The target is a cupin domain-containing protein from Aneurinibacillus, and the sequence used here may be one domain of it. Cupins are small proteins built around a beta-barrel. The binder is a nanobody, a single antibody domain that contacts its target mainly through three loops, CDR1, CDR2 and CDR3. Both chains are numbered sequentially from their first residue.

Target sequence: MQVVKLKNLIEEKQIARAKVLSFDKGDIVNLQVKTGEKIARHQTPCDAVVTVVSGEVLFSAGEEAVRLTPGMLIHLKPHEDHELLAIEDASLLVMKIGENRNCGHHG

Starting binder sequence: DVQLQASGGGSVQAGGSLRLSCVASQNNIFALAAGWYRQVPGSQRERVALIVLEVIRYAGSVEGRFTISRDNAKNSIYLQMNNLKPEDSAVYYCRAYYRDDYWGQGTQVTVSS

The binding outcomes are predicted from modelled complexes of binder and target; neither the structures nor the outcomes are measured.

The site lies mostly on the target's beta-strands. Leu58, Ala65, Val66, Leu85 and Ile87 give it a greasy core, and charged side chains surround them: Glu56, Glu63, Glu83 and Glu88 are acidic, Lys38, Arg41 and Arg67 basic. In the starting complex, the binder's CDR2 residues Val52, Leu53 and Val55 pack on the core and on target Arg67, while its Arg57 forms salt bridges with target Glu56 and Glu88. In CDR3, Tyr97 packs on target Lys38 and Leu85, Arg99 pairs with target Glu63, and Asp101 pairs with target Lys38. This binder is the first template.

## Tyr98 to Arg with Asp101 to Lys

After the mutations Tyr98 to Arg and Asp101 to Lys, both in CDR3, the predicted affinity for the target is lower. In the template, Tyr98 has no lasting contact with the target, whereas Asp101 packs on target Lys38 and forms a salt bridge with it. The mutant's own contacts cannot be read, because its modelled placement is uncertain. Losing the opposite-charge pair with Lys38 is a plausible reason, but the effect of Arg98 is not separated from it. The template stays as it is.

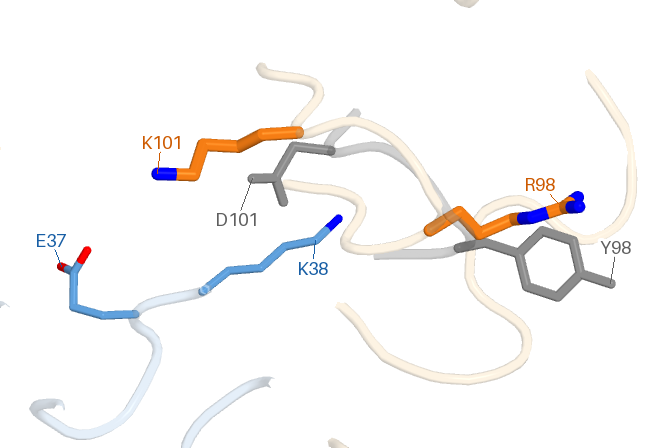
Tyr98 to Arg and Asp101 to Lys in the binder, old side chains gray and new ones orange, with target Glu37 and Lys38 in blue. Each close-up shows one of several predicted models, with close polar atoms joined by dashes; the text counts only contacts that most of the models share.

## Leu32 to Phe with Tyr97 to Asp and Arg99 to Lys

Predicted affinity for the target after Leu32 to Phe in CDR1 and Tyr97 to Asp and Arg99 to Lys in CDR3: strongly reduced. In the template, Leu32 makes only slight contact with target Leu58 and Ala65. Tyr97 packs on target Lys38 and Leu85, and Arg99 pairs with target Glu63 while its backbone hydrogen-bonds to target Arg41. No dependable contacts emerge for the mutant. A small, charged Asp probably cannot replace the tyrosine ring against Leu85, though three mutations share this result. The template is kept.

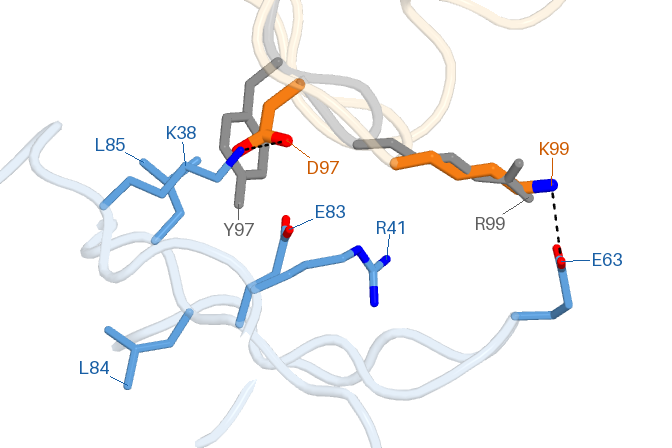
Tyr97 to Asp and Arg99 to Lys in the binder, near target Lys38, Arg41, Glu63, Glu83, Leu84 and Leu85.

## Tyr97 to Phe with Asp101 to Ser

Our model estimates that Tyr97 to Phe together with Asp101 to Ser, both in CDR3, greatly diminishes binding. Phe97 keeps the aromatic ring that packs on target Lys38 and Leu85 but lacks the hydroxyl. Ser101 is neutral, so it cannot form the salt bridge that Asp101 makes with target Lys38. That lost charge pair may account for part of the drop, but the mutant's interface is too uncertain to apportion it. The template does not change.

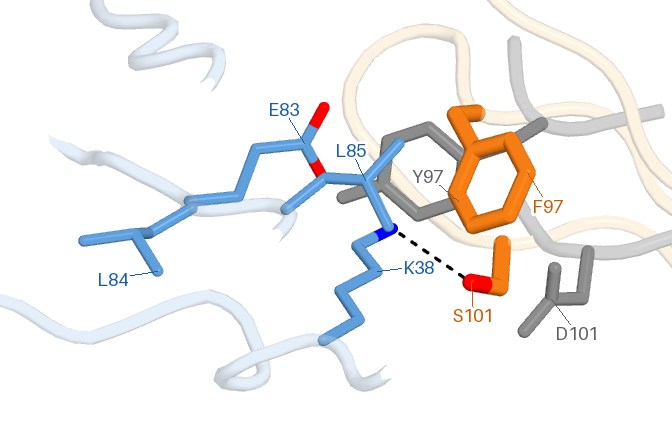
Tyr97 to Phe and Asp101 to Ser in the binder, near target Lys38, Glu83, Leu84 and Leu85.

## Ala33 to Gly with Val55 to Ile

In our computational screen, Ala33 to Gly in CDR1 with Val55 to Ile in CDR2 is predicted to weaken binding. Ala33 only grazes target Leu85 in the template, while Val55 packs on target Arg67 and Ile87. Ile is greasy like Val but one carbon larger, so the extra bulk may fit poorly here. The mutant's contacts are unresolved, and the glycine could equally contribute. Neither mutation is carried forward.

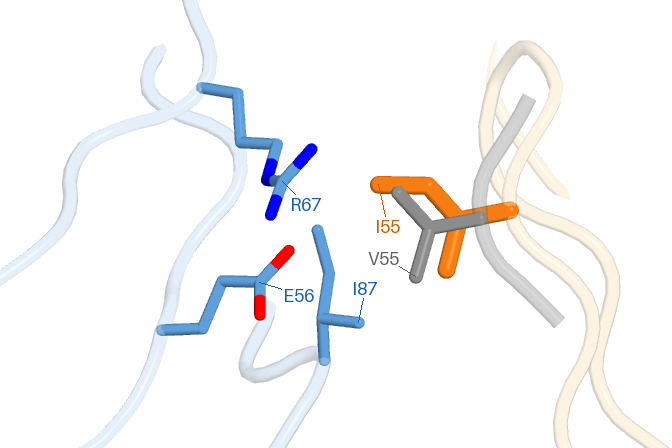
Val55 to Ile in the binder, near target Glu56, Arg67 and Ile87.

## Ala33 to Gly with Tyr98 to Arg

After Ala33 to Gly in CDR1 and Tyr98 to Arg in CDR3, the predicted affinity for the target is lower. The template offers little to explain this: Ala33 makes only a light contact with target Leu85, and Tyr98 has no steady partner on the target. The mutant's modelled interface is not reliable enough to show what Arg98 does. The cause stays open, and the template stands.

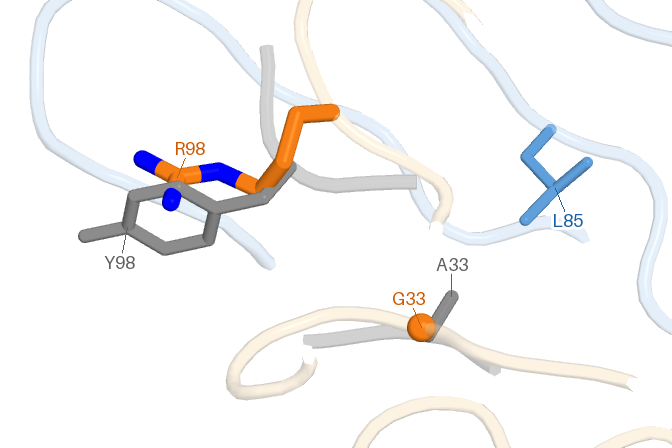
Ala33 to Gly and Tyr98 to Arg in the binder, with target Leu85.

## Val55 to Phe with Tyr97 to Glu

Predicted affinity for the target after Val55 to Phe in CDR2 and Tyr97 to Glu in CDR3: strongly reduced. The template's Val55 packs on target Arg67 and Ile87, and its Tyr97 on target Lys38 and Leu85. Glu97 could in principle attract Lys38, but it brings a charge to greasy Leu85 and loses the aromatic ring, which probably costs more. Phe55 is also much bulkier than Val. The new contacts are not defined, so the shares are unknown, and the template remains.

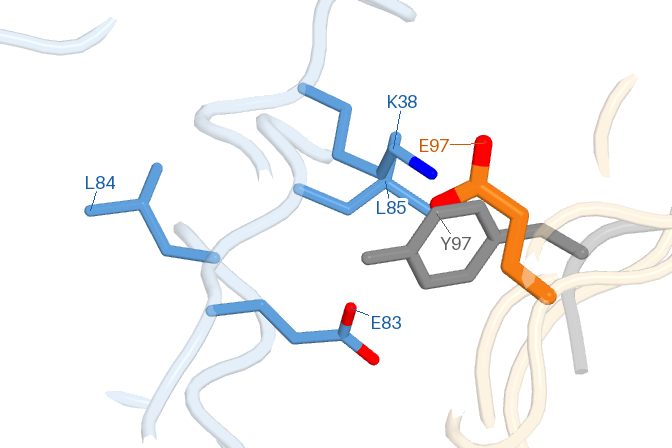
Tyr97 to Glu in the binder, near target Lys38, Glu83, Leu84 and Leu85.

## Ala33 to Gly with Asp101 to Ser

Our model estimates that Ala33 to Gly in CDR1 with Asp101 to Ser in CDR3 greatly diminishes binding. Ala33 has only a marginal contact with target Leu85, whereas Asp101 both packs on target Lys38 and forms a salt bridge with it. Serine is polar but uncharged, so the loss of that salt bridge is the likelier reason. The mutant's placement is too unsure to confirm it. The template is unaltered.

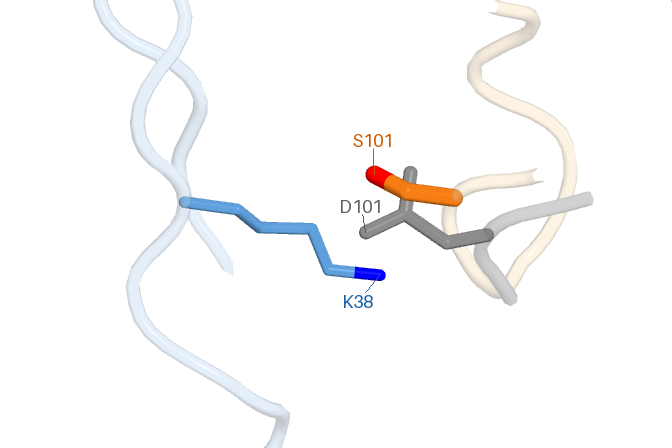
Asp101 to Ser in the binder, facing target Lys38.

## Tyr97 to Val with Arg99 to Lys

In our computational screen, Tyr97 to Val with Arg99 to Lys, both in CDR3, is predicted to weaken binding. Val97 remains greasy but is much smaller than the tyrosine that packs on target Lys38 and Leu85. Lys99 keeps the positive charge that Arg99 sets against target Glu63. The reduced surface at position 97 may therefore matter, although the mutant's contacts are not clear enough to test the idea. The template carries on unchanged.

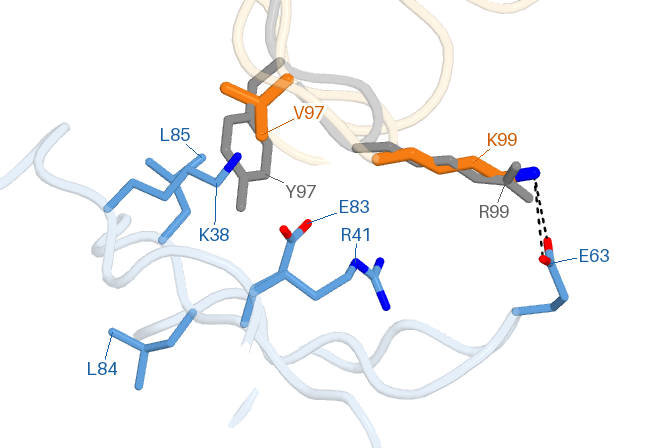
Tyr97 to Val and Arg99 to Lys in the binder, near target Lys38, Arg41, Glu63, Glu83, Leu84 and Leu85.

## Ala31 to Gly with Leu32 to Trp

After Ala31 to Gly and Leu32 to Trp, both in CDR1, the predicted affinity for the target is higher. Residue 31 has no steady target contact before or after. Leu32 only brushes target Leu58 and Ala65, while Trp32 packs on target Ser60, Glu63 and Ala65. Elsewhere, the binder's framework residue Arg47 gives up its packing on target Thr35, then hydrogen-bonds to the backbone of target Ile87 and forms a salt bridge with target Glu88. Val52 gains packing on target Arg67, and Val55 loses Ile87. The broad aromatic surface of Trp32 is a plausible reason, though Gly31 is not tested apart from it. Both mutations enter the template.

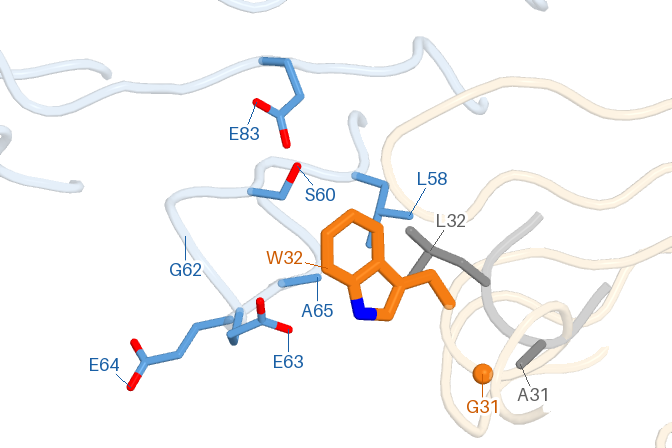
Ala31 to Gly and Leu32 to Trp in the binder, near target Leu58, Ser60, Gly62, Glu63, Glu64, Ala65 and Glu83.

## Trp32 to Arg with Ala33 to Ile

Predicted affinity for the target after Trp32 to Arg and Ala33 to Ile, both in CDR1: strongly reduced. Arg32 forms a salt bridge with target Glu83 and packs on target Leu58, but it sits near the like charge of target Arg41 and loses the tryptophan's packing on Ser60, Glu63 and Ala65. Ile33 packs on target Gly36 and Leu85, which Ala33 barely contacts at most. The whole binder shifts, and Arg47 loses its salt bridge with target Glu88. The new contacts probably do not repay those losses. Trp32 and Ala33 stay in the template.

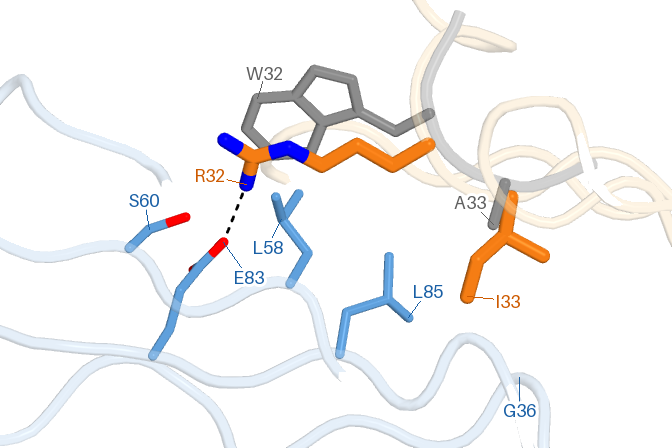
Trp32 to Arg and Ala33 to Ile, with the old binder laid onto the new pose, near target Gly36, Leu58, Ser60, Glu83 and Leu85.

## Leu53 to Lys with Arg95 to Lys

Our model estimates that Leu53 to Lys in CDR2 with Arg95 to Lys in CDR3 greatly diminishes binding. In the current template, Leu53 packs on target Leu58, Ala65 and Val66, a greasy patch. Arg95 touches target Gly36 and Leu85 only lightly. Placing a charged lysine against the greasy patch is the likelier problem, though the mutant's interface is not firmly modelled and the mutations are not separated. The template is retained.

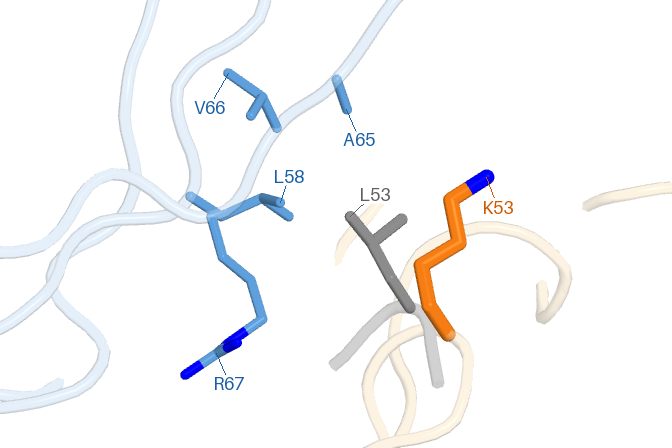
Leu53 to Lys, with the mutant laid onto the template's pose, near target Leu58, Ala65, Val66 and Arg67.

## Asn28 to Gly with Arg95 to Phe and Arg99 to His

In our computational screen, Asn28 to Gly in CDR1 with Arg95 to Phe and Arg99 to His in CDR3 is predicted to strengthen binding. Residue 28 has no steady target contact in either version, and Phe95 has none either, where Arg95 makes only a faint one. Arg99 pairs with target Glu63 but lies close to the like charge of target Arg41. His99 packs on target Arg41 and Glu83 and hydrogen-bonds to target Glu63 and Glu83. Easing the charge clash while keeping polar contacts may help, but the three mutations are not separated. All three join the template.

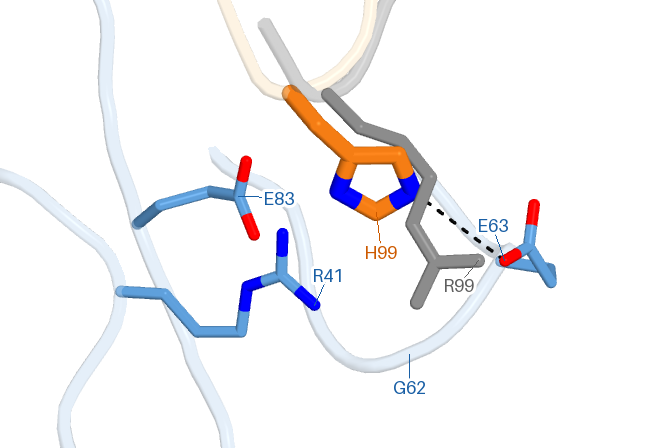
Arg99 to His in the binder, near target Arg41, Gly62, Glu63 and Glu83.

## Trp32 to Leu with Val55 to Ile and His99 to Lys

After Trp32 to Leu in CDR1, Val55 to Ile in CDR2 and His99 to Lys in CDR3, the predicted affinity for the target is far lower. Trp32 now packs on target Ser60, Glu63, Ala65 and Glu83, Val55 packs on target Arg67, and His99 contacts target Arg41, Glu63 and Glu83. Leucine offers much less surface than tryptophan, and lysine brings a full positive charge back near Arg41. Either could contribute, but the mutant's contacts are undetermined. None of the three is adopted.

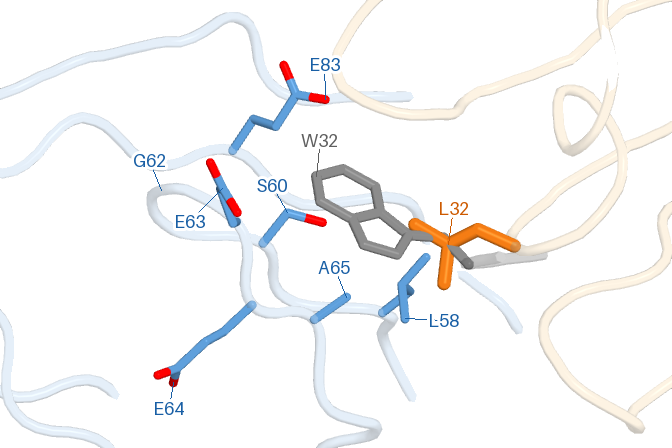
Trp32 to Leu in the binder, near target Leu58, Ser60, Gly62, Glu63, Glu64, Ala65 and Glu83.

## Val55 to Met with Tyr97 to Met

Predicted affinity for the target after Val55 to Met in CDR2 and Tyr97 to Met in CDR3: strongly reduced. Here the new contacts are visible, and at the mutated positions they increase. Met55 packs on target Glu56, Arg67 and Ile87, where Val55 has only Arg67. Met97 packs on target Lys38, Leu58, Glu83 and Leu85, where Tyr97 has Leu58 and Leu85. Elsewhere, Arg47 loses its salt bridge with target Glu88, and Leu53 loses its packing on target Ala65. Those losses may outweigh the gains, but the contacts do not settle it. The template holds.

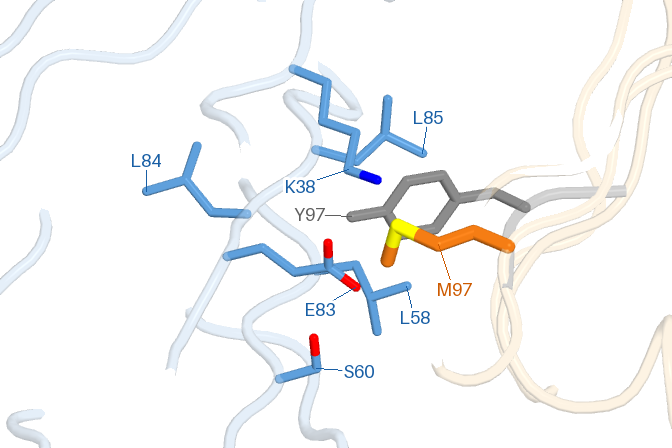
Tyr97 to Met in the binder, near target Lys38, Leu58, Ser60, Glu83, Leu84 and Leu85.

## Val52 to Ala with Asp101 to Lys

Our model estimates that Val52 to Ala in CDR2 with Asp101 to Lys in CDR3 boosts binding. Val52 packs on target Leu58, Arg67 and Ile87, while the smaller Ala52 only skims Arg67 and Ile87. In this template, Asp101 packs on target Lys38 without a salt bridge. Lys101 still packs there, and its side chain hydrogen-bonds to the backbone of target Gly36. That new bond may offset what is lost, including the salt bridge between Arg57 and target Glu88. The two mutations are not separated, and both are carried forward.

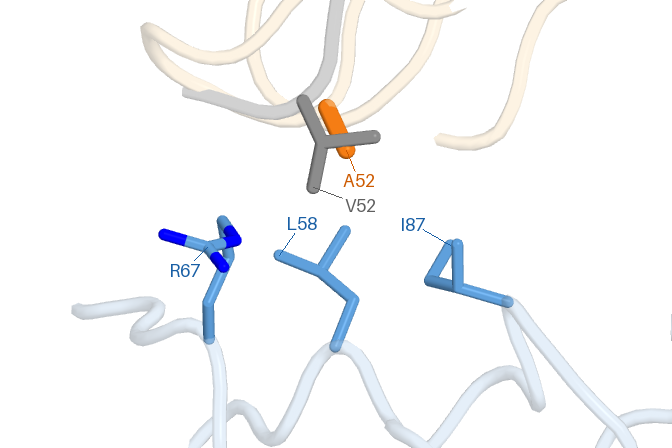
Val52 to Ala in the binder, near target Leu58, Arg67 and Ile87.

## Trp32 to Gln with Ala52 to Asp and Arg57 to Ile

In our computational screen, Trp32 to Gln in CDR1 with Ala52 to Asp and Arg57 to Ile in CDR2 is predicted to weaken binding greatly. Trp32 packs on target Leu58, Ser60, Glu63, Ala65 and Glu83. Arg57 forms a salt bridge with target Glu56, though near the like charge of target Arg67. Gln32 has no aromatic surface and Ile57 has no charge, so both interactions are probably lost. The mutant's pose is too doubtful to show how Asp52 behaves. The template persists.

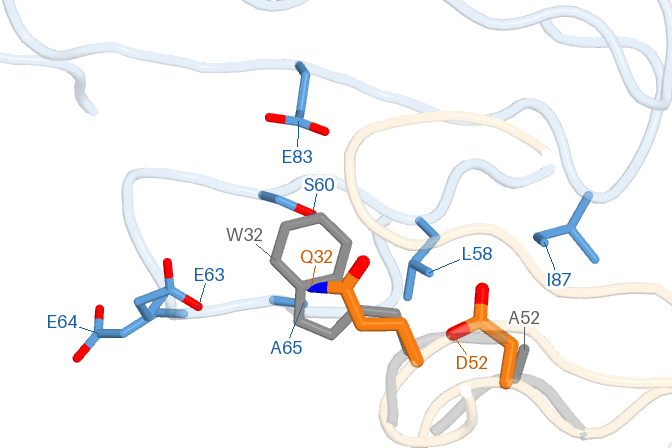
Trp32 to Gln and Ala52 to Asp, with the mutant laid onto the template's pose, near target Leu58, Ser60, Glu63, Glu64, Ala65, Glu83 and Ile87.

## Tyr97 to Phe with Tyr98 to Thr

After Tyr97 to Phe and Tyr98 to Thr, both in CDR3, the predicted affinity for the target is far lower. Phe97 keeps the packing of Tyr97 on target Lys38, Leu58 and Leu85 but loses its hydrogen bond to target Glu83. Tyr98 hydrogen-bonds to target Glu63 in this template, and Thr98 has no steady contact. The loss of two polar links to acidic residues is a reasonable explanation, with the shares unknown. Both tyrosines stay.

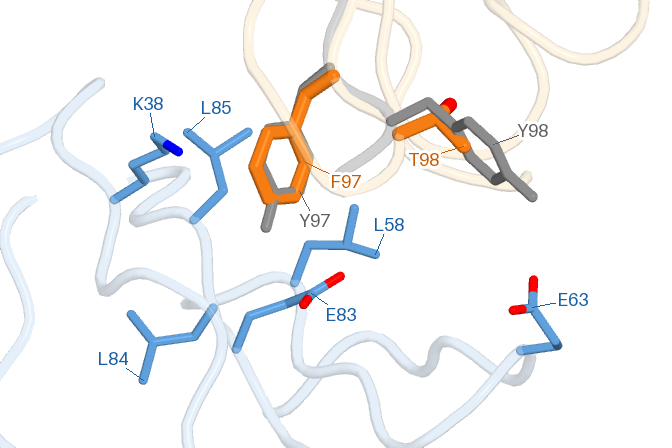
Tyr97 to Phe and Tyr98 to Thr in the binder, near target Lys38, Leu58, Glu63, Glu83, Leu84 and Leu85.

## Phe95 to Arg with Tyr97 to Ser

Predicted affinity for the target after Phe95 to Arg and Tyr97 to Ser, both in CDR3: strongly reduced. Phe95 makes little contact, only a touch on target Leu85. Tyr97 packs on target Lys38, Leu58 and Leu85 and hydrogen-bonds to target Glu83. Serine is too small to cover the same surface, which probably matters more than the change at 95, although no trustworthy contacts are available for the mutant. The template is not altered.

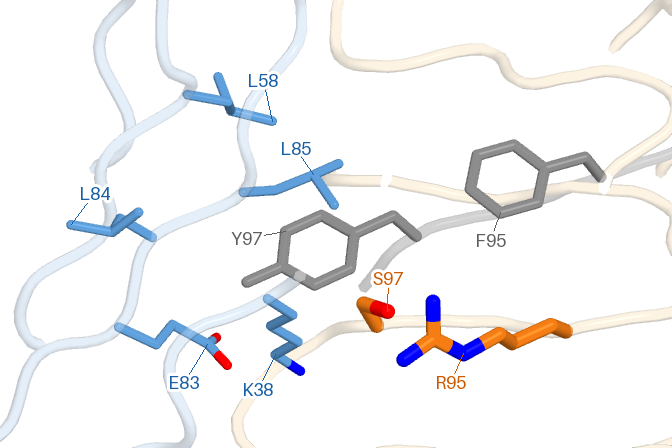
Phe95 to Arg and Tyr97 to Ser in the binder, near target Lys38, Leu58, Glu83, Leu84 and Leu85.

## Leu53 to Tyr with Val55 to Ile and His99 to Asn

Our model estimates that Leu53 to Tyr and Val55 to Ile in CDR2, with His99 to Asn in CDR3, greatly diminishes binding. Leu53 packs on target Leu58, Ala65 and Val66, Val55 packs on target Arg67, and His99 hydrogen-bonds to target Glu63 and Glu83 while packing on Glu83. Tyr53 is larger and more polar than leucine, so it may suit the greasy patch less well. The mutant's contacts are not established, and the three effects remain mixed. The mutations are set aside.

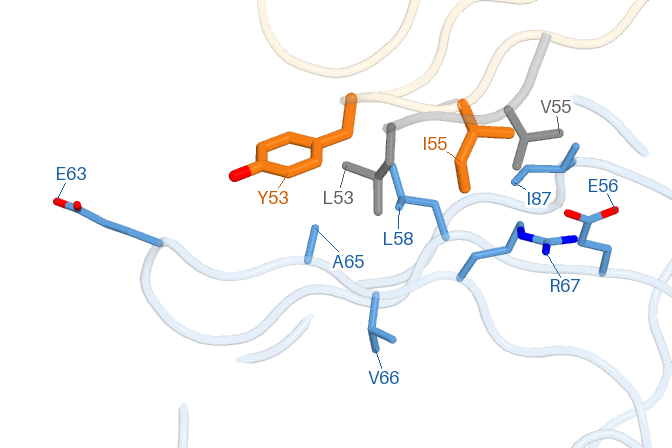
Leu53 to Tyr and Val55 to Ile in the binder, near target Glu56, Leu58, Glu63, Ala65, Val66, Arg67 and Ile87.

## Final design

The best design is the template that includes Val52 to Ala and Asp101 to Lys. It also carries Asn28 to Gly, Ala31 to Gly, Leu32 to Trp, Arg95 to Phe and Arg99 to His, and its predicted affinity is far higher than that of the starting binder.

Final binder sequence: DVQLQASGGGSVQAGGSLRLSCVASQNGIFGWAAGWYRQVPGSQRERVALIALEVIRYAGSVEGRFTISRDNAKNSIYLQMNNLKPEDSAVYYCFAYYHDKYWGQGTQVTVSS

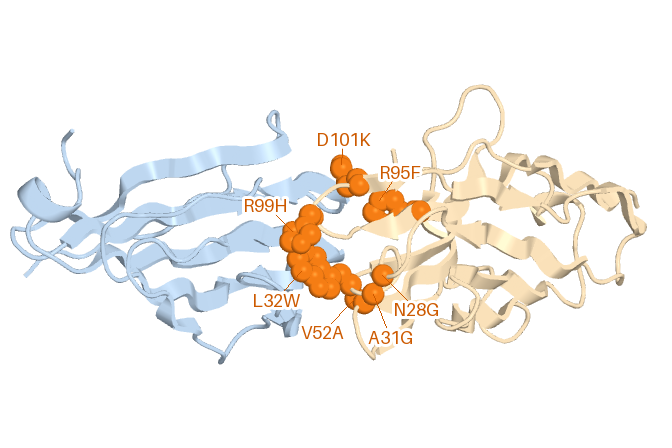
The whole final complex, target pale blue and binder pale orange, with the side chains that differ from the starting binder as orange spheres.

## What this target wants from a binder

The predictions favor a large aromatic side chain at binder position 32, where Trp32 covers target Leu58, Ser60, Glu63, Ala65 and Glu83. Arg, Leu and Gln there all accompany large predicted losses, always alongside other mutations. Position 97 favors tyrosine, which combines packing on target Leu58 and Leu85 with a hydrogen bond to target Glu83. Every replacement tried, whether acidic, small, greasy or simply lacking the hydroxyl, comes with a weaker prediction.

In CDR2, the predictions favor a greasy Leu53 against target Leu58, Ala65 and Val66, and a compact Val55 beside target Arg67. Ile, Phe and Met at 55 all appear in weaker mutants, but never alone. Arg57 and the framework's Arg47 suit the acidic residues Glu56 and Glu88; Arg57 is changed only once, in company, and Arg47 never.

Near target Glu63 and Glu83, a side chain that can hydrogen-bond without a full positive charge close to Arg41 seems to suit position 99, as His99 does. Position 101 depends on context: Lys101 accompanies a loss in the starting binder and a gain later, once the salt bridge from Asp101 to target Lys38 is no longer present. What to avoid, on these predictions, is charge against the greasy patch, lost aromatic surface at 32 or 97, and extra bulk at 55. Since the mutations are tested in groups, each of these lessons is a guide to be checked with single mutants.